Designing a nanobody against a DUF4313 domain-containing protein

The surface this nanobody covers on its target, a DUF4313 domain-containing protein from Coprococcus, is made of several beta strands and the loops beside them. It mixes hydrophobic side chains, charged residues and exposed backbone.

Target sequence: MRLISQKGWGYIDIEYENGTITMDYTSEGTRIIYSWNDDSGECVIMAEYSSREKAEKVLEDMTKVYGSYISCNGGPGILQGSGYQQAFCFTPPKVFRFPADDEVEV

Starting nanobody: QVQLVESGGGLVQAGGSLRLSCAASRSNYIIDKMGWYRQAPGKQRELVADIERDGTTNYADSVKGRFTIARDNAKNTAYLQMNSLKPEDTAVYYCNAEYHRGGQIMLWGQGTQVTVSS

This is the structural model for those sequences.
Amino acid sequence: MRLISQKGWGYIDIEYENGTITMDYTSEGTRIIYSWNDDSGECVIMAEYSSREKAEKVLEDMTKVYGSYISCNGGPGILQGSGYQQAFCFTPPKVFRFPADDEVEV
Amino acid sequence: QVQLVESGGGLVQAGGSLRLSCAASRSNYIIDKMGWYRQAPGKQRELVADIERDGTTNYADSVKGRFTIARDNAKNTAYLQMNSLKPEDTAVYYCNAEYHRGGQIMLWGQGTQVTVSS
């Protein structure tokens, strides 16, 4: 899945990156950050929200996108026993852009 | 790649003072914000103070009037003057810098122990 930062400046392809998404508190609000599992100490600021509740809702929505799938019919079938089955499920390329603070309702 | 060089800290009696320094080494990037967070055992990391490139400061309520943050943009260095220290100020203090490199990047220092004895 590709995560696009709230301002659109950067992205993370989570399948190619070894890191962790966490929430962080500042005096300016709650931030969603991506930290590489390395010794660099660098983090990508993915988004900033005015409340914890907004940040929690956004992470929940991101998780729903990650766990989603599309059933596809019309591909080659698999013959099993005496029956014919079309059992293709594809996960489409998943993109999630972190919404602006004012786009999040809690 | 930017690196943060931290100095200062240590053991001090209550009512004493310490000064922390954090230098962003050799960078082709403009450092937008520098500051300190602190973390006591069993607690979340909290913002102590930060300073933007234009000199705008922000302080946690618990340190206002006691701590002063300053910045030397020519040296990419921030300074935290900690006065009237209390045992509650005991924590590991982490320098933090924010800059842009194809995205908004945040960099953490290694941390400096500050211990205030009663």

Residues are numbered sequentially along each chain, without an antibody numbering scheme, and every mutation is in the binder. All structures and binding outcomes here are computed estimates, and none has been measured.

At the start, the binder's CDR3 loop makes most of the contacts. Its Q104 and M106 pair backbones with target I45 and C43, while its E98 and R101 form salt bridges with target R31 and E42. Each variant is made from and compared with the best design so far, called the reference.

Would H100→F with Q104→V hurt the binder's grip? Both sit in CDR3, where H100 has no steady target contact and Q104 rests against target I45 while bonding to its backbone.

Prediction: Yes, binding should weaken, and the starting design remains the reference. The variant cannot be placed reliably on the target, so contacts do not explain the loss or single out either mutation.

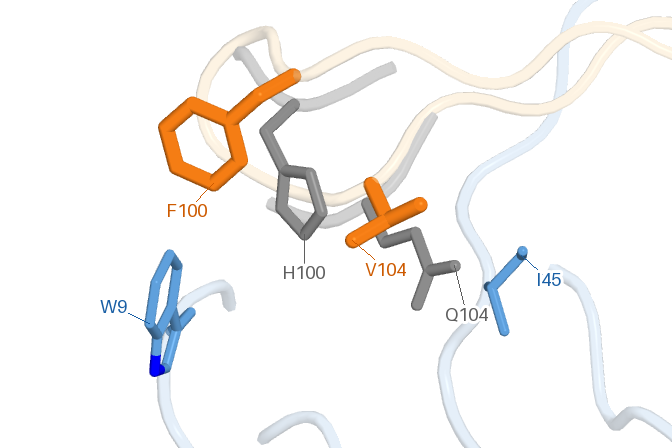
Q104→V and H100→F near target W9 and I45, with old side chains in gray, new ones in orange and target residues in blue. Only one of the repeated predictions is pictured each time, with dashes for its possible hydrogen bonds; only those that persist from model to model count as bonds in the text.

How does K33→R with M106→N compare with the reference? Binder K33, in CDR1, has no stable partner, while M106 lies against target I33, C43 and I45.

Prediction: It probably underperforms the reference and is dropped. Its position on the target is uncertain, but a short, polar asparagine seems a poor substitute for methionine on a hydrophobic patch.

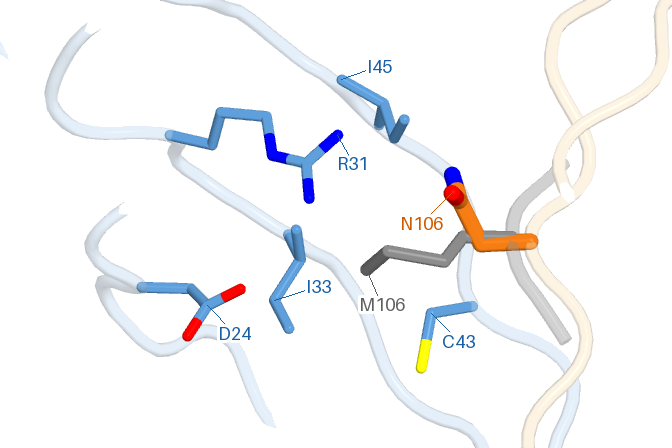
M106→N laid onto the earlier design's pose, with target D24, R31, I33, C43 and I45.

Does the Y99→W, Q104→G variant bind more tightly than the reference? In CDR3, Y99 hydrogen-bonds to target E42, and Q104 contacts target I45.

Prediction: No, less tightly, so neither mutation is kept. No dependable binding geometry emerges. Glycine removes a side chain and frees the backbone, which might loosen the strand pairing, though the effect of tryptophan cannot be separated out.

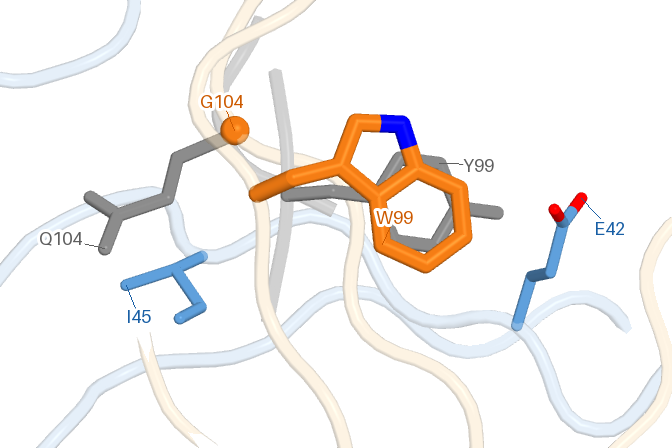
Q104→G and Y99→W laid onto the earlier design's pose, with target E42 and I45.

Will Y99→F with R101→Y let the binder engage more strongly? Both original residues reach target E42, Y99 through a hydrogen bond and R101 through a salt bridge.

Prediction: No, less strongly, and the reference stands. The new contacts are uncertain. Removing the hydroxyl and the positive charge together may leave the target's glutamate short of polar partners.

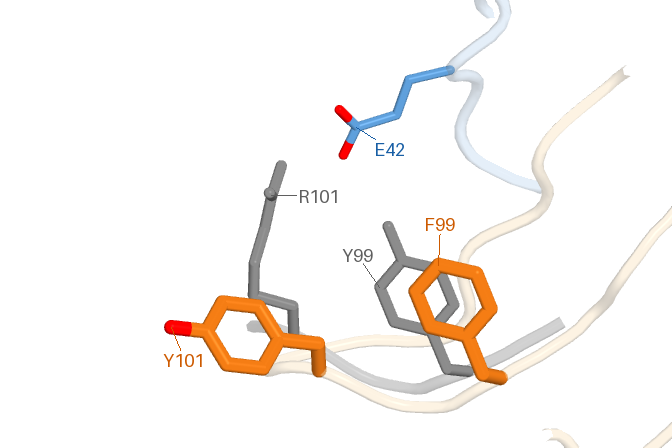
R101→Y and Y99→F beside target E42.

Would G102→H with G103→A hurt the binder's grip? These two CDR3 glycines only graze target W9 and G10.

Prediction: Yes, it should weaken binding, and the pair is discarded. The complex is too uncertain to interpret. Glycine allows turns that other residues strain to make, so at least one of these positions may need that freedom.

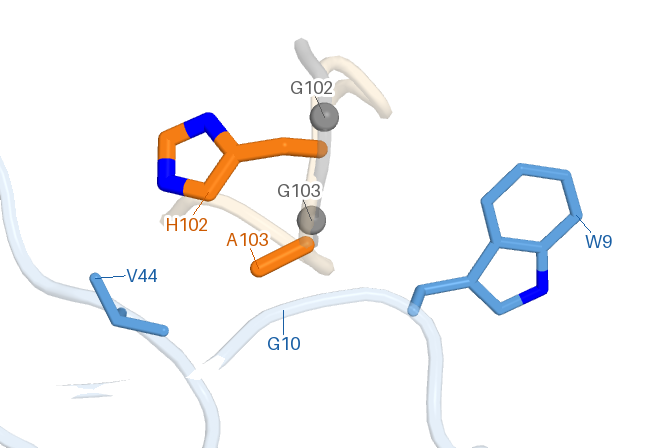
G102→H and G103→A laid onto the earlier design's pose, with target W9, G10 and V44.

How do Y99→D and I105→W affect the binder? Y99 hydrogen-bonds to target E42, and I105, also in CDR3, leans on target E42 and V44.

Prediction: The variant probably falls short of the reference, which stays. It has no trustworthy placement, but an aspartate near target E42 would be expected to bring charge repulsion.

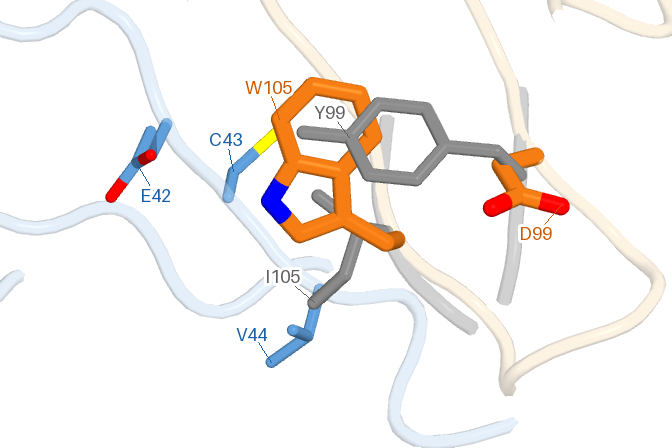
I105→W and Y99→D with target E42, C43 and V44.

Does Y99→I with G103→D give tighter binding? Y99 bonds to target E42, while G103 brushes target W9 and G10.

Prediction: No, looser binding, so the reference is unchanged. The modelled arrangement is unreliable. Isoleucine cannot supply tyrosine's side-chain hydrogen bond, and aspartate may be costly to bury, so either could contribute.

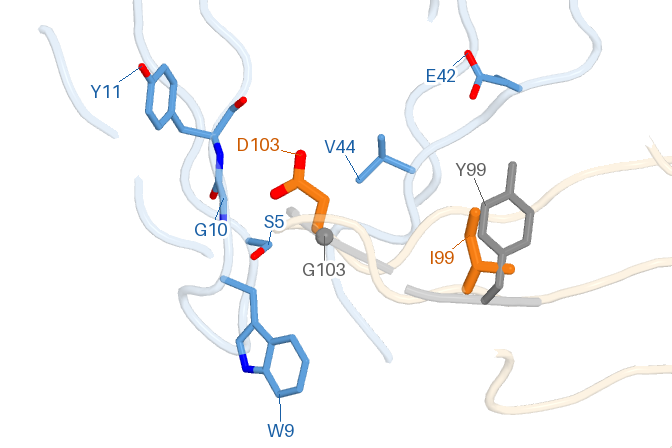
G103→D and Y99→I with target W9, G10, E42 and V44.

Will H100→F with G103→L make the binder engage more strongly? H100 has no lasting contact with the target, and G103 only skims target W9 and G10.

Prediction: Yes, more strongly, and this variant becomes the reference. L103 settles against target G10 and V44, while F100 has no steady partner. Leucine plausibly fills hydrophobic space that glycine leaves empty, although the gain belongs to the pair.

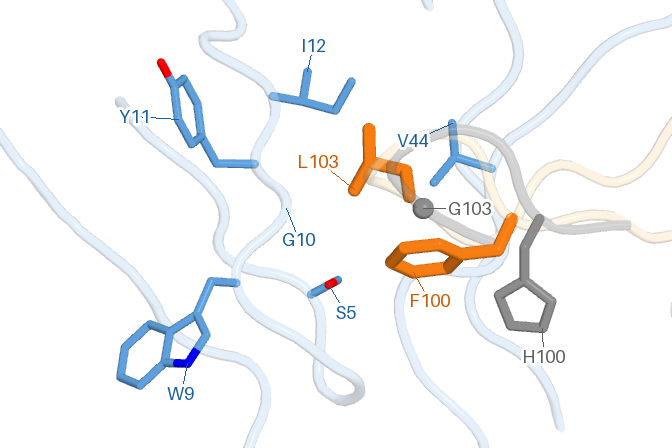
G103→L and H100→F with target S5, W9, G10, Y11, I12 and V44.

Would Y99→D with I105→T hurt the new reference's grip? Y99 hydrogen-bonds to target E42, and I105 rests against the same residue.

Prediction: Yes, binding should weaken greatly, and both are dropped. No convincing complex emerges. Aspartate again may repel the target's glutamate, while the smaller, polar threonine offers less surface for packing.

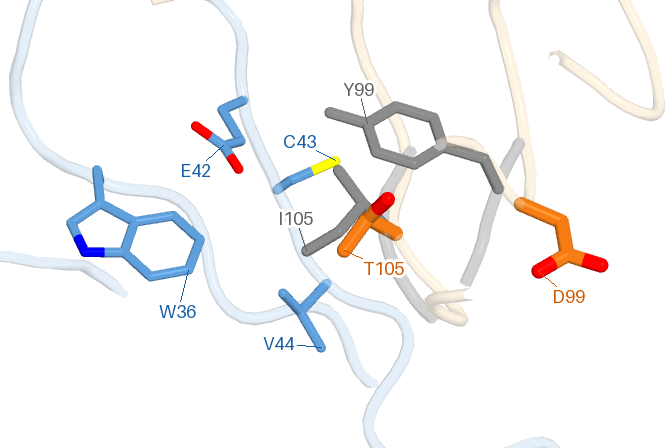
I105→T and Y99→D with target W36, E42, C43 and V44.

How does N58→Y with R101→Q fare against the reference? N58, in CDR2, lightly touches target S27 and E28, and R101 forms a salt bridge with target E42.

Prediction: It probably does worse and is set aside. Y58 lies against target E28 and hydrogen-bonds to it, and binder framework residues Y37 and L47 gain contacts with target T26 and E28. Q101 holds nothing steadily, so these additions may not repay the lost salt bridge.

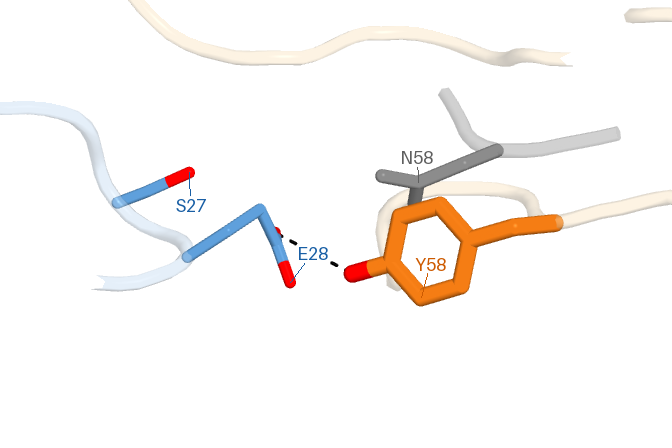
N58→Y beside target S27 and E28.

Does the R101→S, M106→G variant bind more tightly? R101 pairs with target E42, while M106 covers target I33, C43 and I45 and bonds to the backbone of C43.

Prediction: No, far less tightly, and the reference stays. The variant has no reliable placement. Stripping away a salt bridge and a large hydrophobic side chain together probably leaves CDR3 poorly anchored.

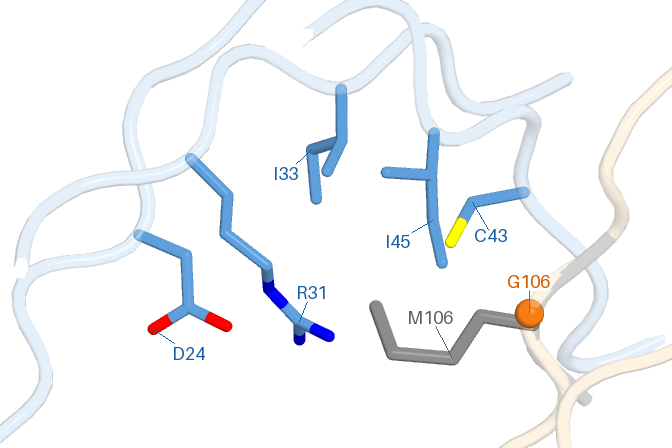
M106→G with target D24, R31, I33, C43 and I45.

Will N58→K with R101→N strengthen engagement? N58 sits at the fringe of target S27 and E28, and R101 makes its salt bridge with target E42.

Prediction: No, the variant engages about as strongly, and the reference is retained. K58 lies against target E28 and forms a salt bridge with it, while N101 has no stable contact. One charge pair may simply offset the loss of another.

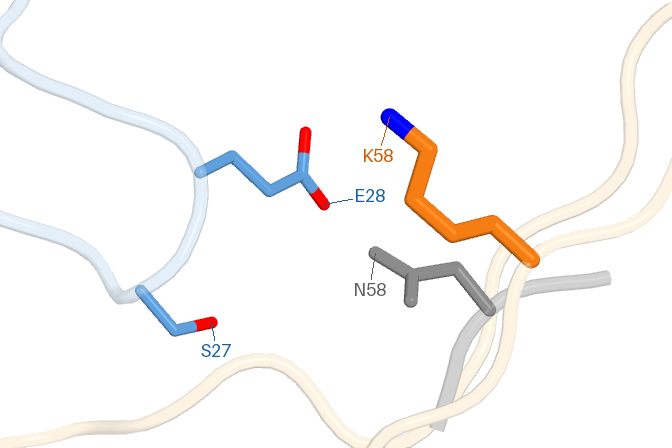
N58→K beside target S27 and E28.

Would R101→Y with I105→Y hurt the binder's grip? Both original residues meet target E42, R101 by charge and I105 by packing.

Prediction: No, binding should hold steady, though the variant is not adopted. Y101 rests on target W9, and Y105 spreads over target W36, E42 and V44. The broader aromatic packing may compensate for the missing salt bridge.

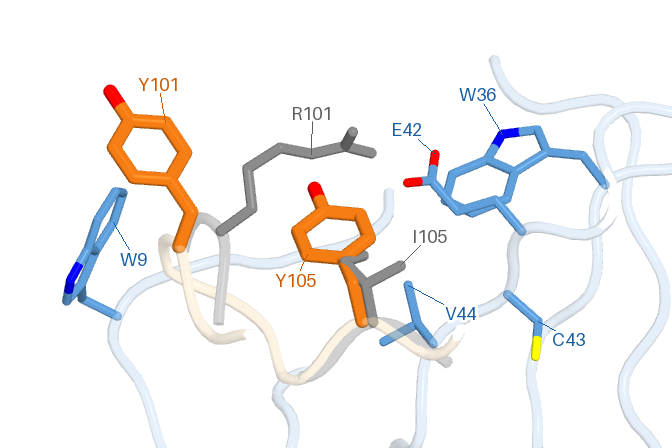
I105→Y and R101→Y with target W9, W36, E42, C43 and V44.

How does R53→Y with Y99→W compare with the reference? R53, in CDR2, has no consistent target contact, and Y99 hydrogen-bonds to target E42.

Prediction: It probably outperforms the reference, and it takes over that role. W99 lies against target E42, while Y53 finds no steady partner. Binder Q1 gains contact with target S40, and binder Y37 and Q44 with target T26. Binder K33 is no longer close to the like charge of target R31, although binder W108 loses a backbone bond to target G41. These scattered changes suggest that the nanobody seats itself more favorably, but neither mutation can take sole credit.

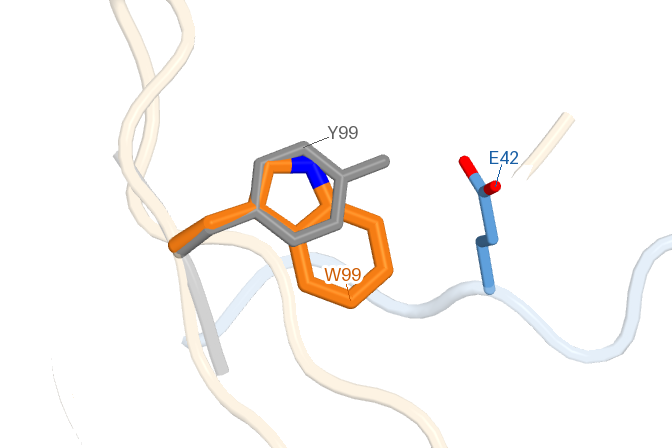
Y99→W beside target E42.

Does G102→P with I105→Q bind the target more tightly? In the current reference, G102 makes backbone hydrogen bonds with target W9 and G10, and I105 leans on target E42.

Prediction: No, much less tightly, and the pair is discarded. P102 only grazes target W9, Q105 shifts to target W36 and V44, and binder W108 picks up target T26. Proline restricts the backbone and lacks an amide hydrogen, which could explain the lost bonds and part of the decline.

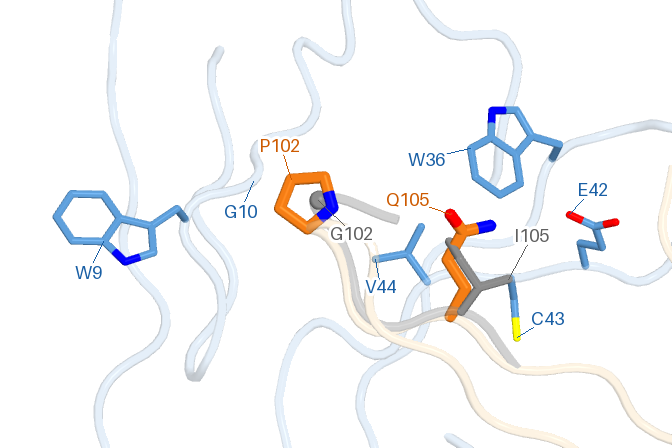
I105→Q and G102→P with target W9, G10, W36, E42, C43 and V44.

Will M106→L with L107→I let the binder engage more strongly? M106 covers target I33, C43 and I45, and its CDR3 neighbor L107 lies against target G41 and E42.

Prediction: No, far less strongly, so the reference stands. L106 keeps the backbone bond and the packing on target C43 and I45 but loses target I33, and I107 retains only target G41. Both replacements are hydrophobic, which suggests that reach and branching matter here too.

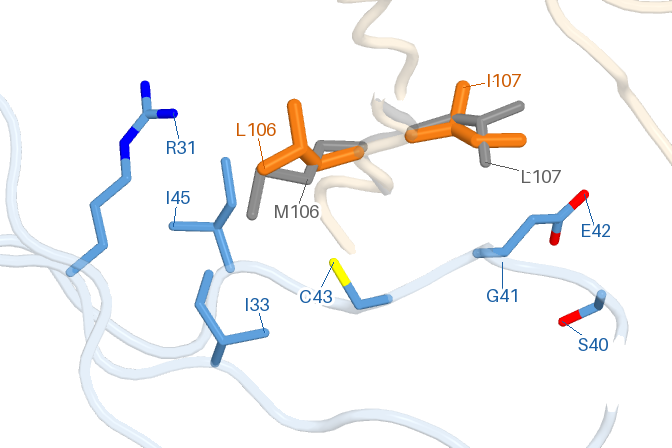
M106→L and L107→I with target I33, G41, E42, C43 and I45.

Would N58→Q with G102→H hurt the binder's grip? N58 just brushes target E28, while G102 bonds to the backbone of target W9 and G10.

Prediction: Yes, binding should weaken sharply, and neither is kept. The new contacts cannot be assigned with confidence. Every variant replacing G102 fares worse, hinting that this turn needs glycine, though each also carries another mutation.

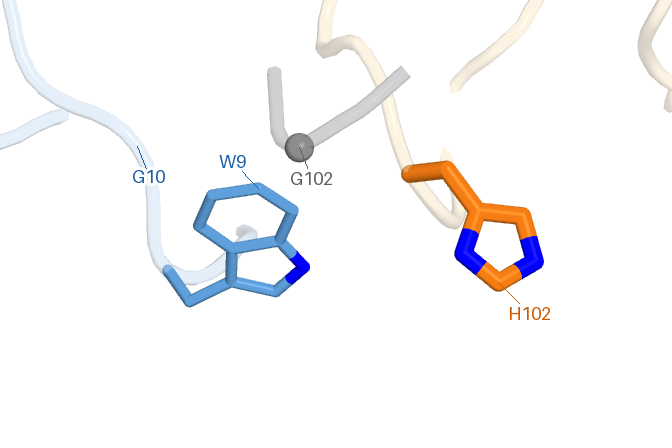
G102→H laid onto the earlier design's pose, with target W9 and G10.

How do N58→K and Q104→V affect the binder? N58 makes only glancing contact with target E28, and Q104 rests on target I45 and pairs with its backbone.

Prediction: The variant probably outperforms the reference, and both mutations are kept. K58 forms a salt bridge with target E28, this time with binder R101 still present. V104 preserves the backbone bond and lies against target K7 and I45. The added charge pair and valine's preference for strands may both help. Q104→V also appears in an earlier, weaker variant, so its own contribution is uncertain.

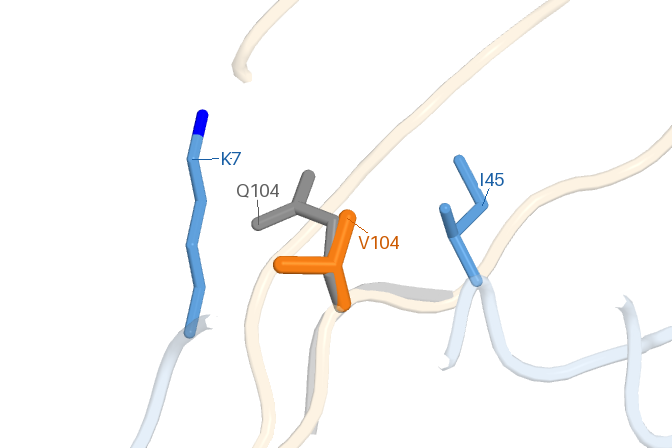
Q104→V with target K7 and I45.

This design is the best overall, carrying R53→Y, N58→K, Y99→W, H100→F, G103→L and Q104→V. It is predicted to bind far better than the start, and its interface is modelled with confidence.

Final nanobody: QVQLVESGGGLVQAGGSLRLSCAASRSNYIIDKMGWYRQAPGKQRELVADIEYDGTTKYADSVKGRFTIARDNAKNTAYLQMNSLKPEDTAVYYCNAEWFRGLVIMLWGQGTQVTVSS

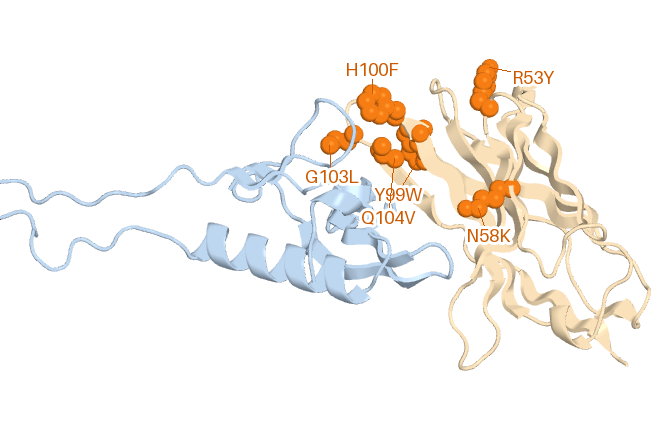
The whole final complex, with the target in pale blue, the binder in pale orange and side chains that differ from the start as orange spheres.

The predictions favor a CDR3 that pairs its backbone with target C43 and I45 and covers the surrounding surface with well-fitted hydrophobic side chains. In the best design these are leucine at binder position 103, valine at 104, isoleucine at 105, methionine at 106 and leucine at 107. Glycine at 102 bonds to the backbone of target W9 and G10. Aromatic residues add packing, with binder W99 on target E42 and binder F100, in the final model, on target G8 and W9.

Around this core, the predictions favor complementary charges: binder K58 opposite target E28, and binder E98 opposite target R31. The framework adds contacts along target T26 to E28. No variant replacing binder R101 improves on its reference, although some match it and its salt bridge is not among the final contacts. The predictions argue against aspartate at 99 or 103, replacing glycine at 102, polar threonine or glutamine at 105, and shortening or reshaping the side chains at 106 and 107. Because all the mutations come in pairs, these preferences for single positions remain inferences.